The target is a tetratricopeptide repeat protein from Steroidobacter.

Target sequence: MPEPVPAPVVREPTLSPASRALVNQAQIQLQSKNYPVAASSIERALRIEPGNPLLWIELGKVRQAEGNYVQAENMGRKAASMSVNAPRANSAAWSLIAESLRARGKNVQAREAELRAQGVR

Starting binder: DLEAEVERILYADEPTDIDLDIAAALIYQFALENPNVRMDPDELARIQRFQNEIDRAEREGDRRRERRLRRRLLRFLRRLWRRFLRAVQ

Here is the predicted structure of the unmutated complex.
């Protein structure tokens, strides 16, 4: 008889107060198109919380805004790998991947990523 | 709670680079939450330059320069924090 498998625990990540402050700082800089400073703020938050997929998504958004869609996709994939038990964060990660793929003209791959963002697979 | 964490870091014996990044972020957030407190853009830029110089010293293995820069950043953050606390009294 197989052992009972415990129900998966859904754990949506949150930002620590310091990471939240750094994300706020990055968002202000992103509005001014100061991409290197915005990225630096998120990278400092990643030093504080390297395992938080929300920070990888935020960094990906900065790369996307500066037109670096390859890095934005890579950061989305990192976040997706870290959010298997966090459906909302995982969906956000796949949305970032899809947008980055669309921007690169990879429409078949983008549609697949959009489907993953919309539902569990 | 924010104030307590800032003071724990700023008055610890030898805060790490990560601790100093936390304190700087929380001090910035304190200024955003308190309308009588202003962090000058030049002050924010100076903190960021310290942080970048510390990172460079670490990458180059220059431990003496890294320690000196950490102490200077710590003194600057303490001075800034004391000014902010006076502004909200």
């Amino acid at each position: 008889m197989p052992e009972p498998v415990p129900a998966p625990v859904v754990r949506e990540p949150t930002l620590s107060p310091a990471s939240r402050a750094l994300v706020n700082q990055a968002q202000i800089q992103l509005q001014s198109k100061n991409y290197p400073v915005a990225a630096s703020s998120i990278e400092r938050a990643l030093r504080i919380e390297p395992g938080n997929p929300l920070l990888w998504i935020e960094l990906g958004k900065v790369r996307q805004a500066e037109g670096n869609y390859v890095q934005a996709e890579n950061m989305g994939r990192k976040a997706a790998s870290m959010s298997v038990n966090a459906p909302r964060a995982n969906s956000a990660a796949w949305s970032l991947i899809a947008e980055s793929l669309r921007a690169r003209g990879k429409n078949v791959q983008a549609r697949e990523a959009e489907l993953r963002a919309q539902g569990v697979r | 709670d924010l104030e307590a964490e800032v003071e724990r870091i700023l008055y610890a014996d030898e805060p790490t680079d990560i601790d100093l990044d936390i304190a700087a972020a929380l001090i910035y957030q304190f200024a955003l939450e308190n309308p009588n407190v202003r962090m000058d853009p030049d002050e924010l830029a100076r903190i960021q330059r310290f942080q970048n110089e510390i990172d460079r010293a670490e990458r180059e293995g220059d431990r003496r320069r890294e320690r000196r820069l950490r102490r200077r950043l710590l003194r600057f953050l303490r001075r800034l924090w004391r000014r902010f606390l006076r502004a909200v009294q």

Every structure and outcome here comes from computation, and no affinity has been measured.

We begin with Q29→K, which is expected to weaken binding. In the parent, Q29 on the binder's second helix rests against the target's A21. With lysine there, the binder can no longer be placed reliably. Perhaps a positive charge is unwelcome beside that small nonpolar residue.

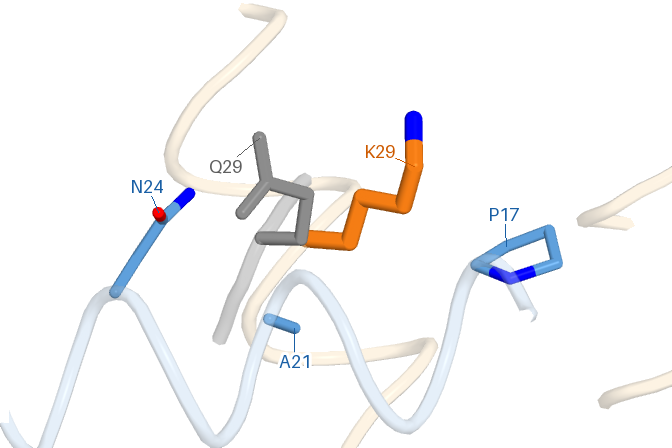
Q29→K near the target's P17, A21 and N24, with the old side chain gray, the new one orange and target residues blue. Each close-up shows one of several predicted models, with close polar atoms joined by dashes; the text counts only contacts that most of the models share.

With D17→Q/D55→S, the binder is predicted to bind less readily. D17 only grazes the target's R47, but D55, on the third helix, forms salt bridges with the target's R44 and R47. The variant has no dependable pose. Losing those bridges is a plausible cause, though both substitutions remove a negative charge.

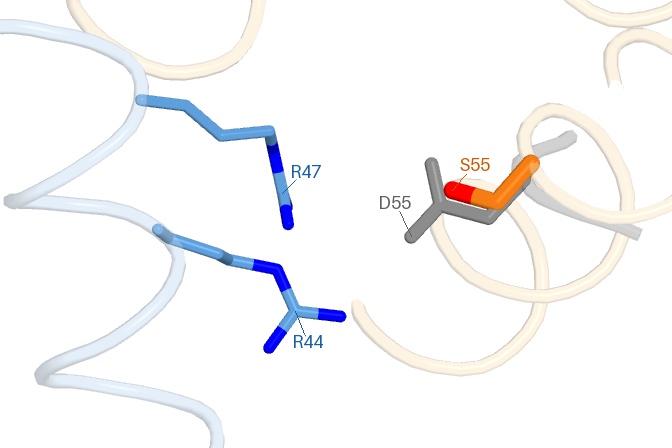
D55→S beside the target's R44 and R47.

Once A25→Q/D55→E is made, the modelled grip is looser than the parent's. The binder's A25 nestles against the target's A18 and L22, where glutamine may be too large and polar. Glutamate keeps the charge of D55 but holds it farther out. The pose becomes uncertain, and either substitution could be responsible.

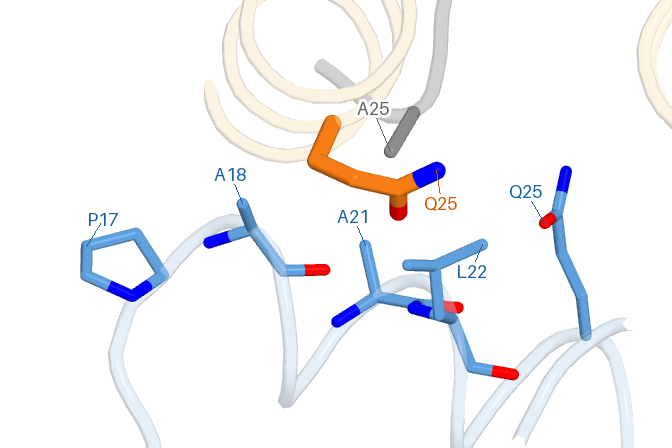
A25→Q among the target's P17, A18, A21, L22 and Q25.

For L26→P/N52→P, predicted binding is impaired. L26 covers the target's P17 and A18, and N52 hydrogen-bonds to its R44. Proline cannot donate a backbone hydrogen bond, so these substitutions may distort both contacting helices as well as removing useful side chains. No convincing complex emerges.

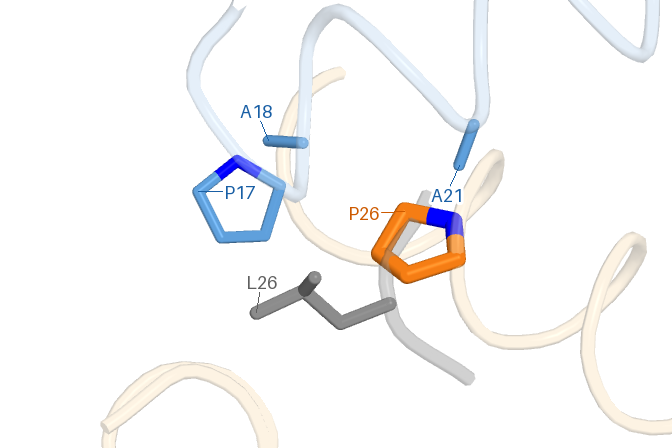
L26→P near the target's P17, A18 and A21.

I22→V/Q51→D is expected to lower affinity. The binder's I22 lies against the target's A18 and I48, while Q51 both leans on and hydrogen-bonds to the target's R44. Both replacements are shorter and may fall short of those partners, but with the docking unresolved we cannot check.

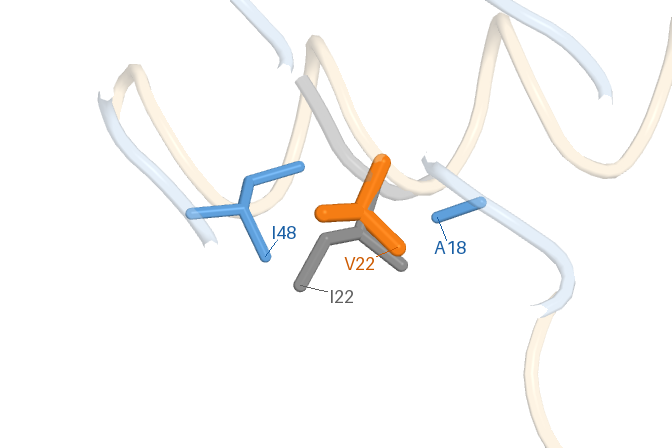
I22→V beside the target's A18 and I48.

Q48→L/E58→R is expected to leave binding about as it is. The binder's Q48 brushes the target's Q25 and V37, and leucine does much the same, also skimming R44. E58 has no steady partner, whereas arginine puts a like charge near the target's R47. Meanwhile the binder's D17 gains a salt bridge to R47, so the effects may cancel. We keep the parent.

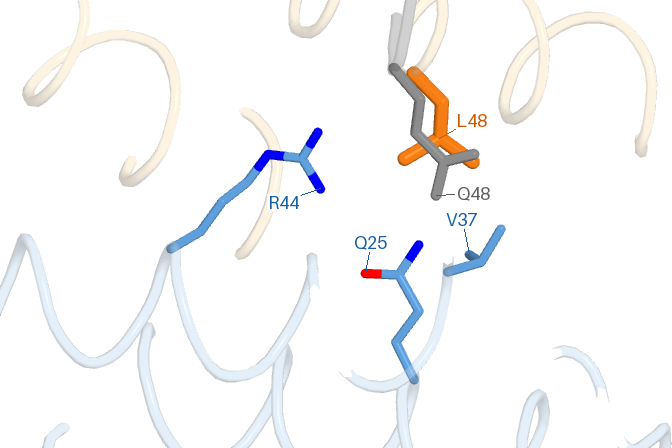
Q48→L near the target's Q25, V37 and R44.

Given L26→K/Q51→Y, the binder is predicted to engage less readily. Lysine brings charge to the target's nonpolar P17 and A18, and tyrosine puts a bulky ring where glutamine meets its R44. Either could explain why the binder finds no clear position.

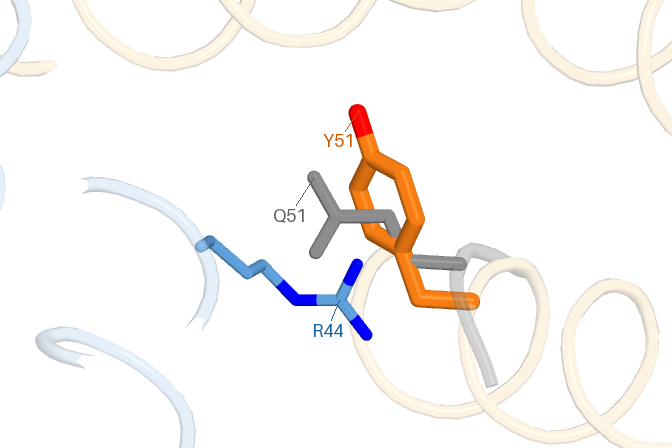
Q51→Y by the target's R44, with the variant laid onto the parent's pose.

Once N52→F is made, the predicted hold on the target loosens. Phenylalanine cannot reproduce asparagine's hydrogen bond to the target's R44, and the pose becomes unreliable. This substitution stands alone, so we can infer that the position prefers a compact polar side chain to an aromatic ring.

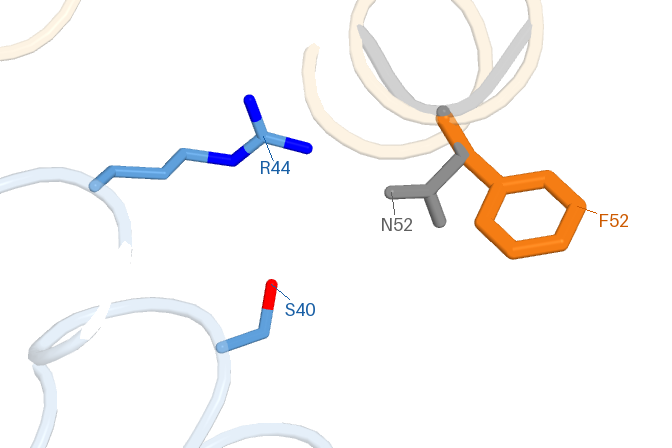
N52→F near the target's S40 and R44, overlaid on the parent's pose.

The A25→F variant is impaired in its computed binding. Alanine fits against the target's A18 and L22 with only a methyl group, and phenylalanine yields no trustworthy complex. Since the ring is nonpolar too, size is the likely problem, which would also fit the earlier glutamine variant.

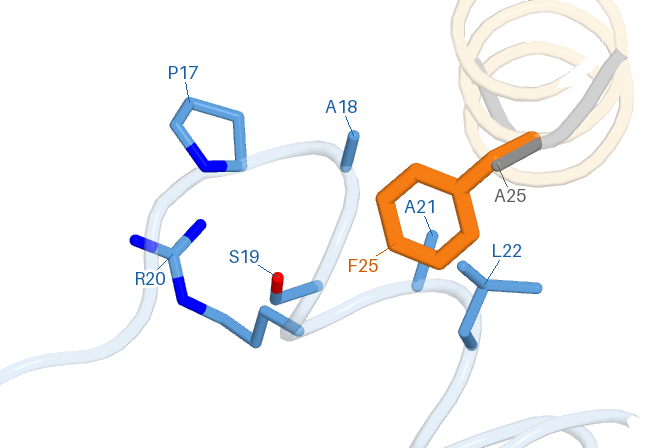
A25→F beside target residues P17 through L22, overlaid on the parent's pose.

A25→F/N52→Y is expected to reduce affinity. The same ring replaces the alanine facing the target's A18 and L22, and tyrosine replaces the asparagine bonded to its R44. Placement is again doubtful. A25→F does harm alone, so we learn little about tyrosine except that it offers no rescue.

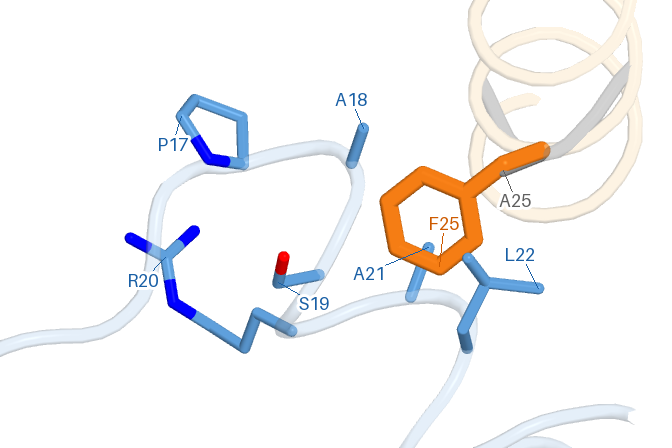
A25→F from the paired variant beside target residues P17 through L22, overlaid on the parent's pose.

I18→F is expected to weaken binding. The binder's I18 makes only glancing contact with the target's R47 and I48, yet phenylalanine leaves the whole pose in doubt. Such light contacts do not explain the result, although the ring may simply lack room.

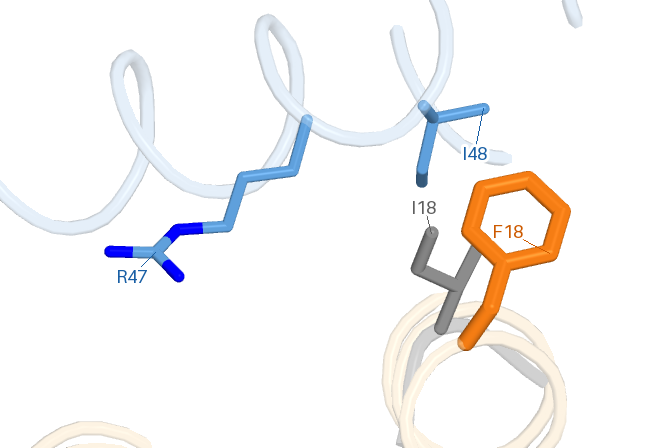
I18→F beside the target's R47 and I48.

With Y28→W, the binder is predicted to bind far more readily. Tyrosine rests on the target's Q25, while tryptophan spreads across its A21, N24, Q25 and I28. The broader ring probably buries more of this helical surface, including the nonpolar parts of polar side chains. This variant becomes the parent.

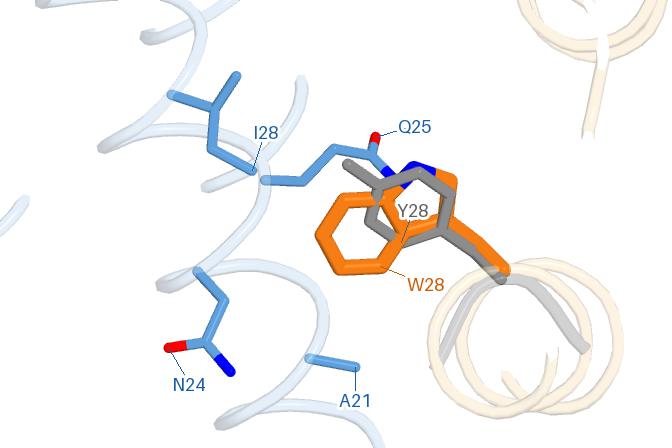
Y28→W against the target's A21, N24, Q25 and I28.

Once D17→S is made, the modelled grip is tighter than the new parent's. Aspartate scarcely reaches the target's R47, but serine hydrogen-bonds to it, and the binder's E58 gains a salt bridge to the same arginine. The benefit may come from this rearrangement around R47. We carry S17 forward alongside W28.

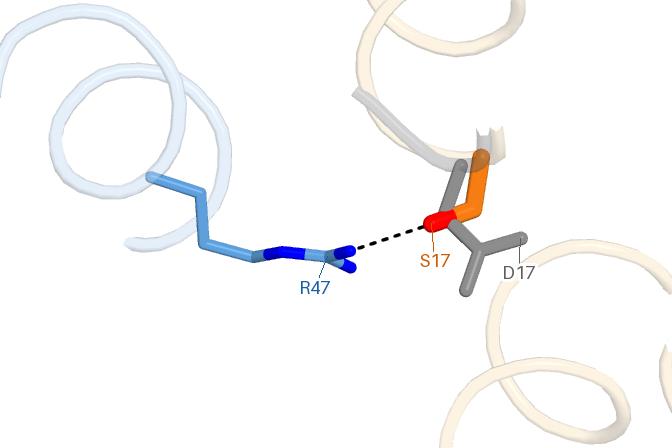
D17→S beside the target's R47.

For E66→L, predicted binding is essentially unchanged. This position is on the binder's fourth helix, and neither side chain steadily touches the target. The hydrogen bond from S17 to the target's R47 disappears at no evident cost, which cautions us against crediting that bond alone for the previous gain. The parent stays.

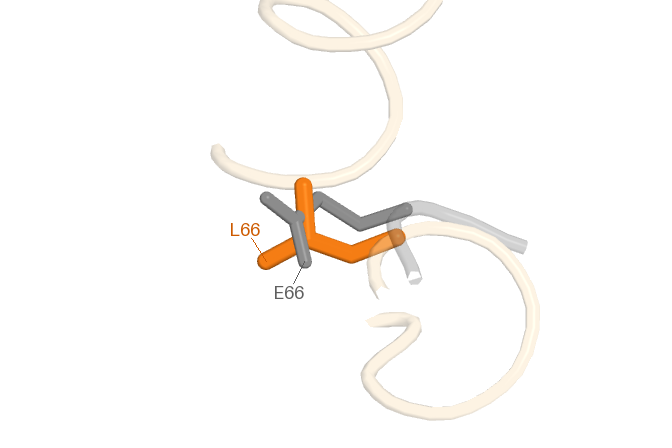
E66→L, with no target residue close enough to draw.

I22→L/D55→Q is expected to lower affinity sharply. Leucine changes the shape of the side chain facing the target's A18 and I48, and glutamine removes the charge that pairs with its R44 and R47. No credible pose remains. Both positions look sensitive, though neither is tested alone.

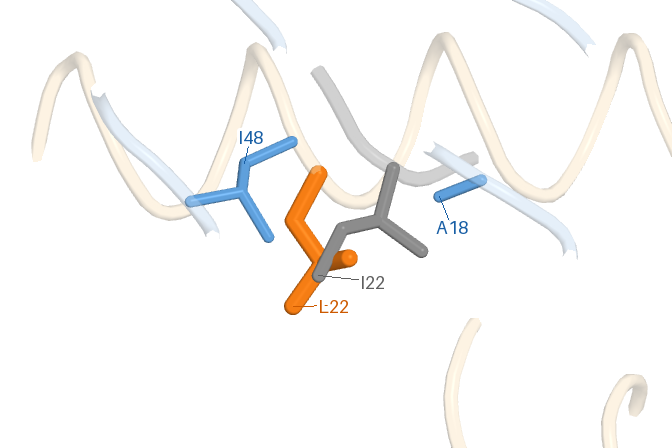
I22→L beside the target's A18 and I48.

Q51→D/N52→D is expected to weaken binding greatly. In the parent, Q51 lies along the target's R44 and N52 hydrogen-bonds to it. Aspartates might seem natural partners for arginine, yet the binder's position becomes unclear. Perhaps they miss the required geometry, or crowd negative charge next to the binder's D55.

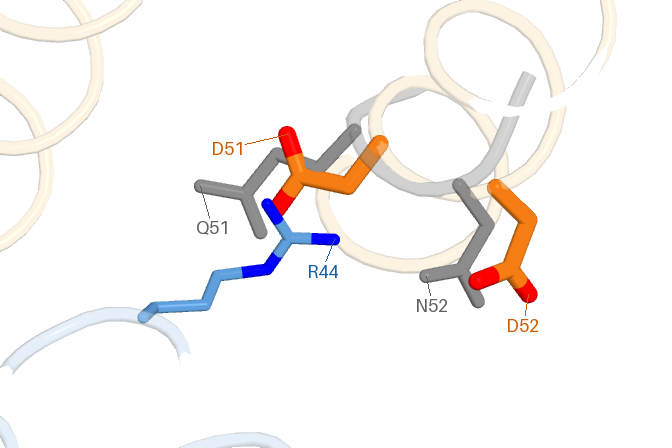
Q51→D/N52→D near the target's R44, overlaid on the parent's pose.

With E58→W, the binder is predicted to bind less readily. In this parent, E58 forms a salt bridge with the target's R47, and tryptophan finds no lasting contact in exchange. Losing the bridge probably matters. That would fit the earlier tolerance of arginine here, when the parent had no such bridge to lose.

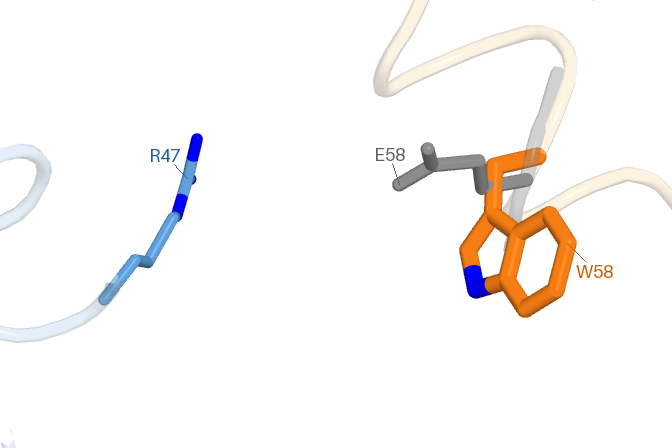
E58→W near the target's R47.

Once D21→T/E33→D is made, the predicted grip is tighter than the parent's. The binder's D21 forms salt bridges with the target's R44 and R47, whereas threonine simply sits against R44. Position 33 has no steady target contact before or after. Threonine may ease crowding among the binder's acidic side chains, but the contacts do not establish why the variant gains, or which substitution is responsible. We keep both.

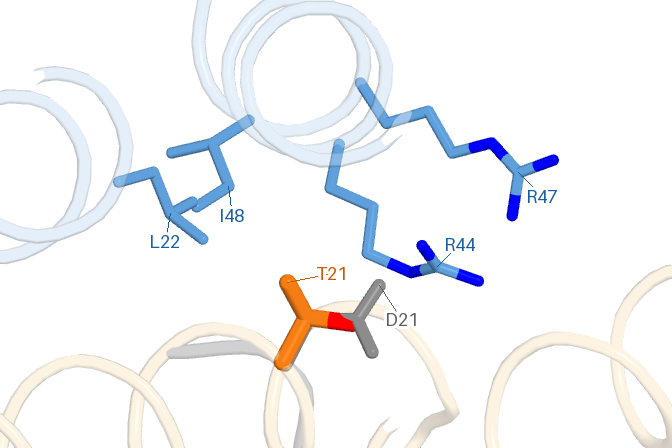
D21→T among the target's L22, R44, R47 and I48.

That gives us the best design, D17→S/D21→T/Y28→W/E33→D, with a confidently modelled interface and predicted binding far better than at the start.

Final binder: DLEAEVERILYADEPTSIDLTIAAALIWQFALDNPNVRMDPDELARIQRFQNEIDRAEREGDRRRERRLRRRLLRFLRRLWRRFLRAVQ

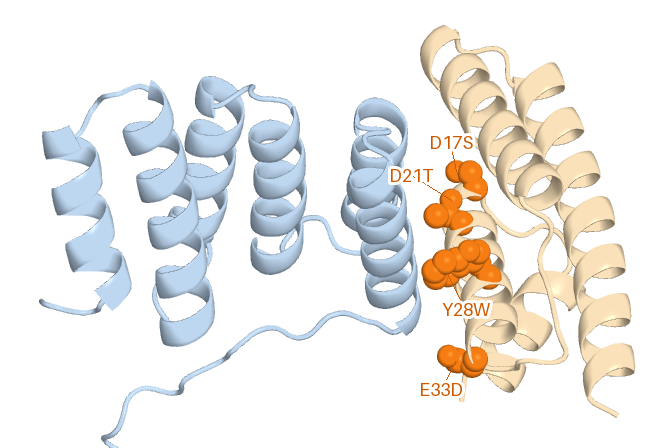
The final complex, with the target pale blue, the binder pale orange and side chains that differ from the start as orange spheres.

So what does this target want? The predictions favor a close, largely nonpolar fit from the binder's second helix. I18 and I22 meet the target's I48, while I22, A25 and L26 gather around its A18. Position 25 appears to need a small side chain, whereas position 28 benefits from tryptophan's broad ring across the target's A21, N24, Q25 and I28. Beside it, a neutral Q29 touches the target's A21 and, in the final model, hydrogen-bonds to its N24.

At the target's R44 and R47, the predictions favor well-placed polar groups over sheer negative charge. The binder's Q51 and N52 hydrogen-bond to R44, T21 rests against it, and D55 bridges to both arginines. Serine at 17 and glutamate at 58 are also favored, although their bonds to R47 are not among the final model's main contacts.

The predictions argue against phenylalanine at binder positions 18, 25 or 52, lysine at 29, tryptophan at 58, prolines within the contacting helices, and aspartates at 51 and 52 together. They also favor leaving I22, L26, Q51 and D55 as they are, though that evidence comes only from paired substitutions.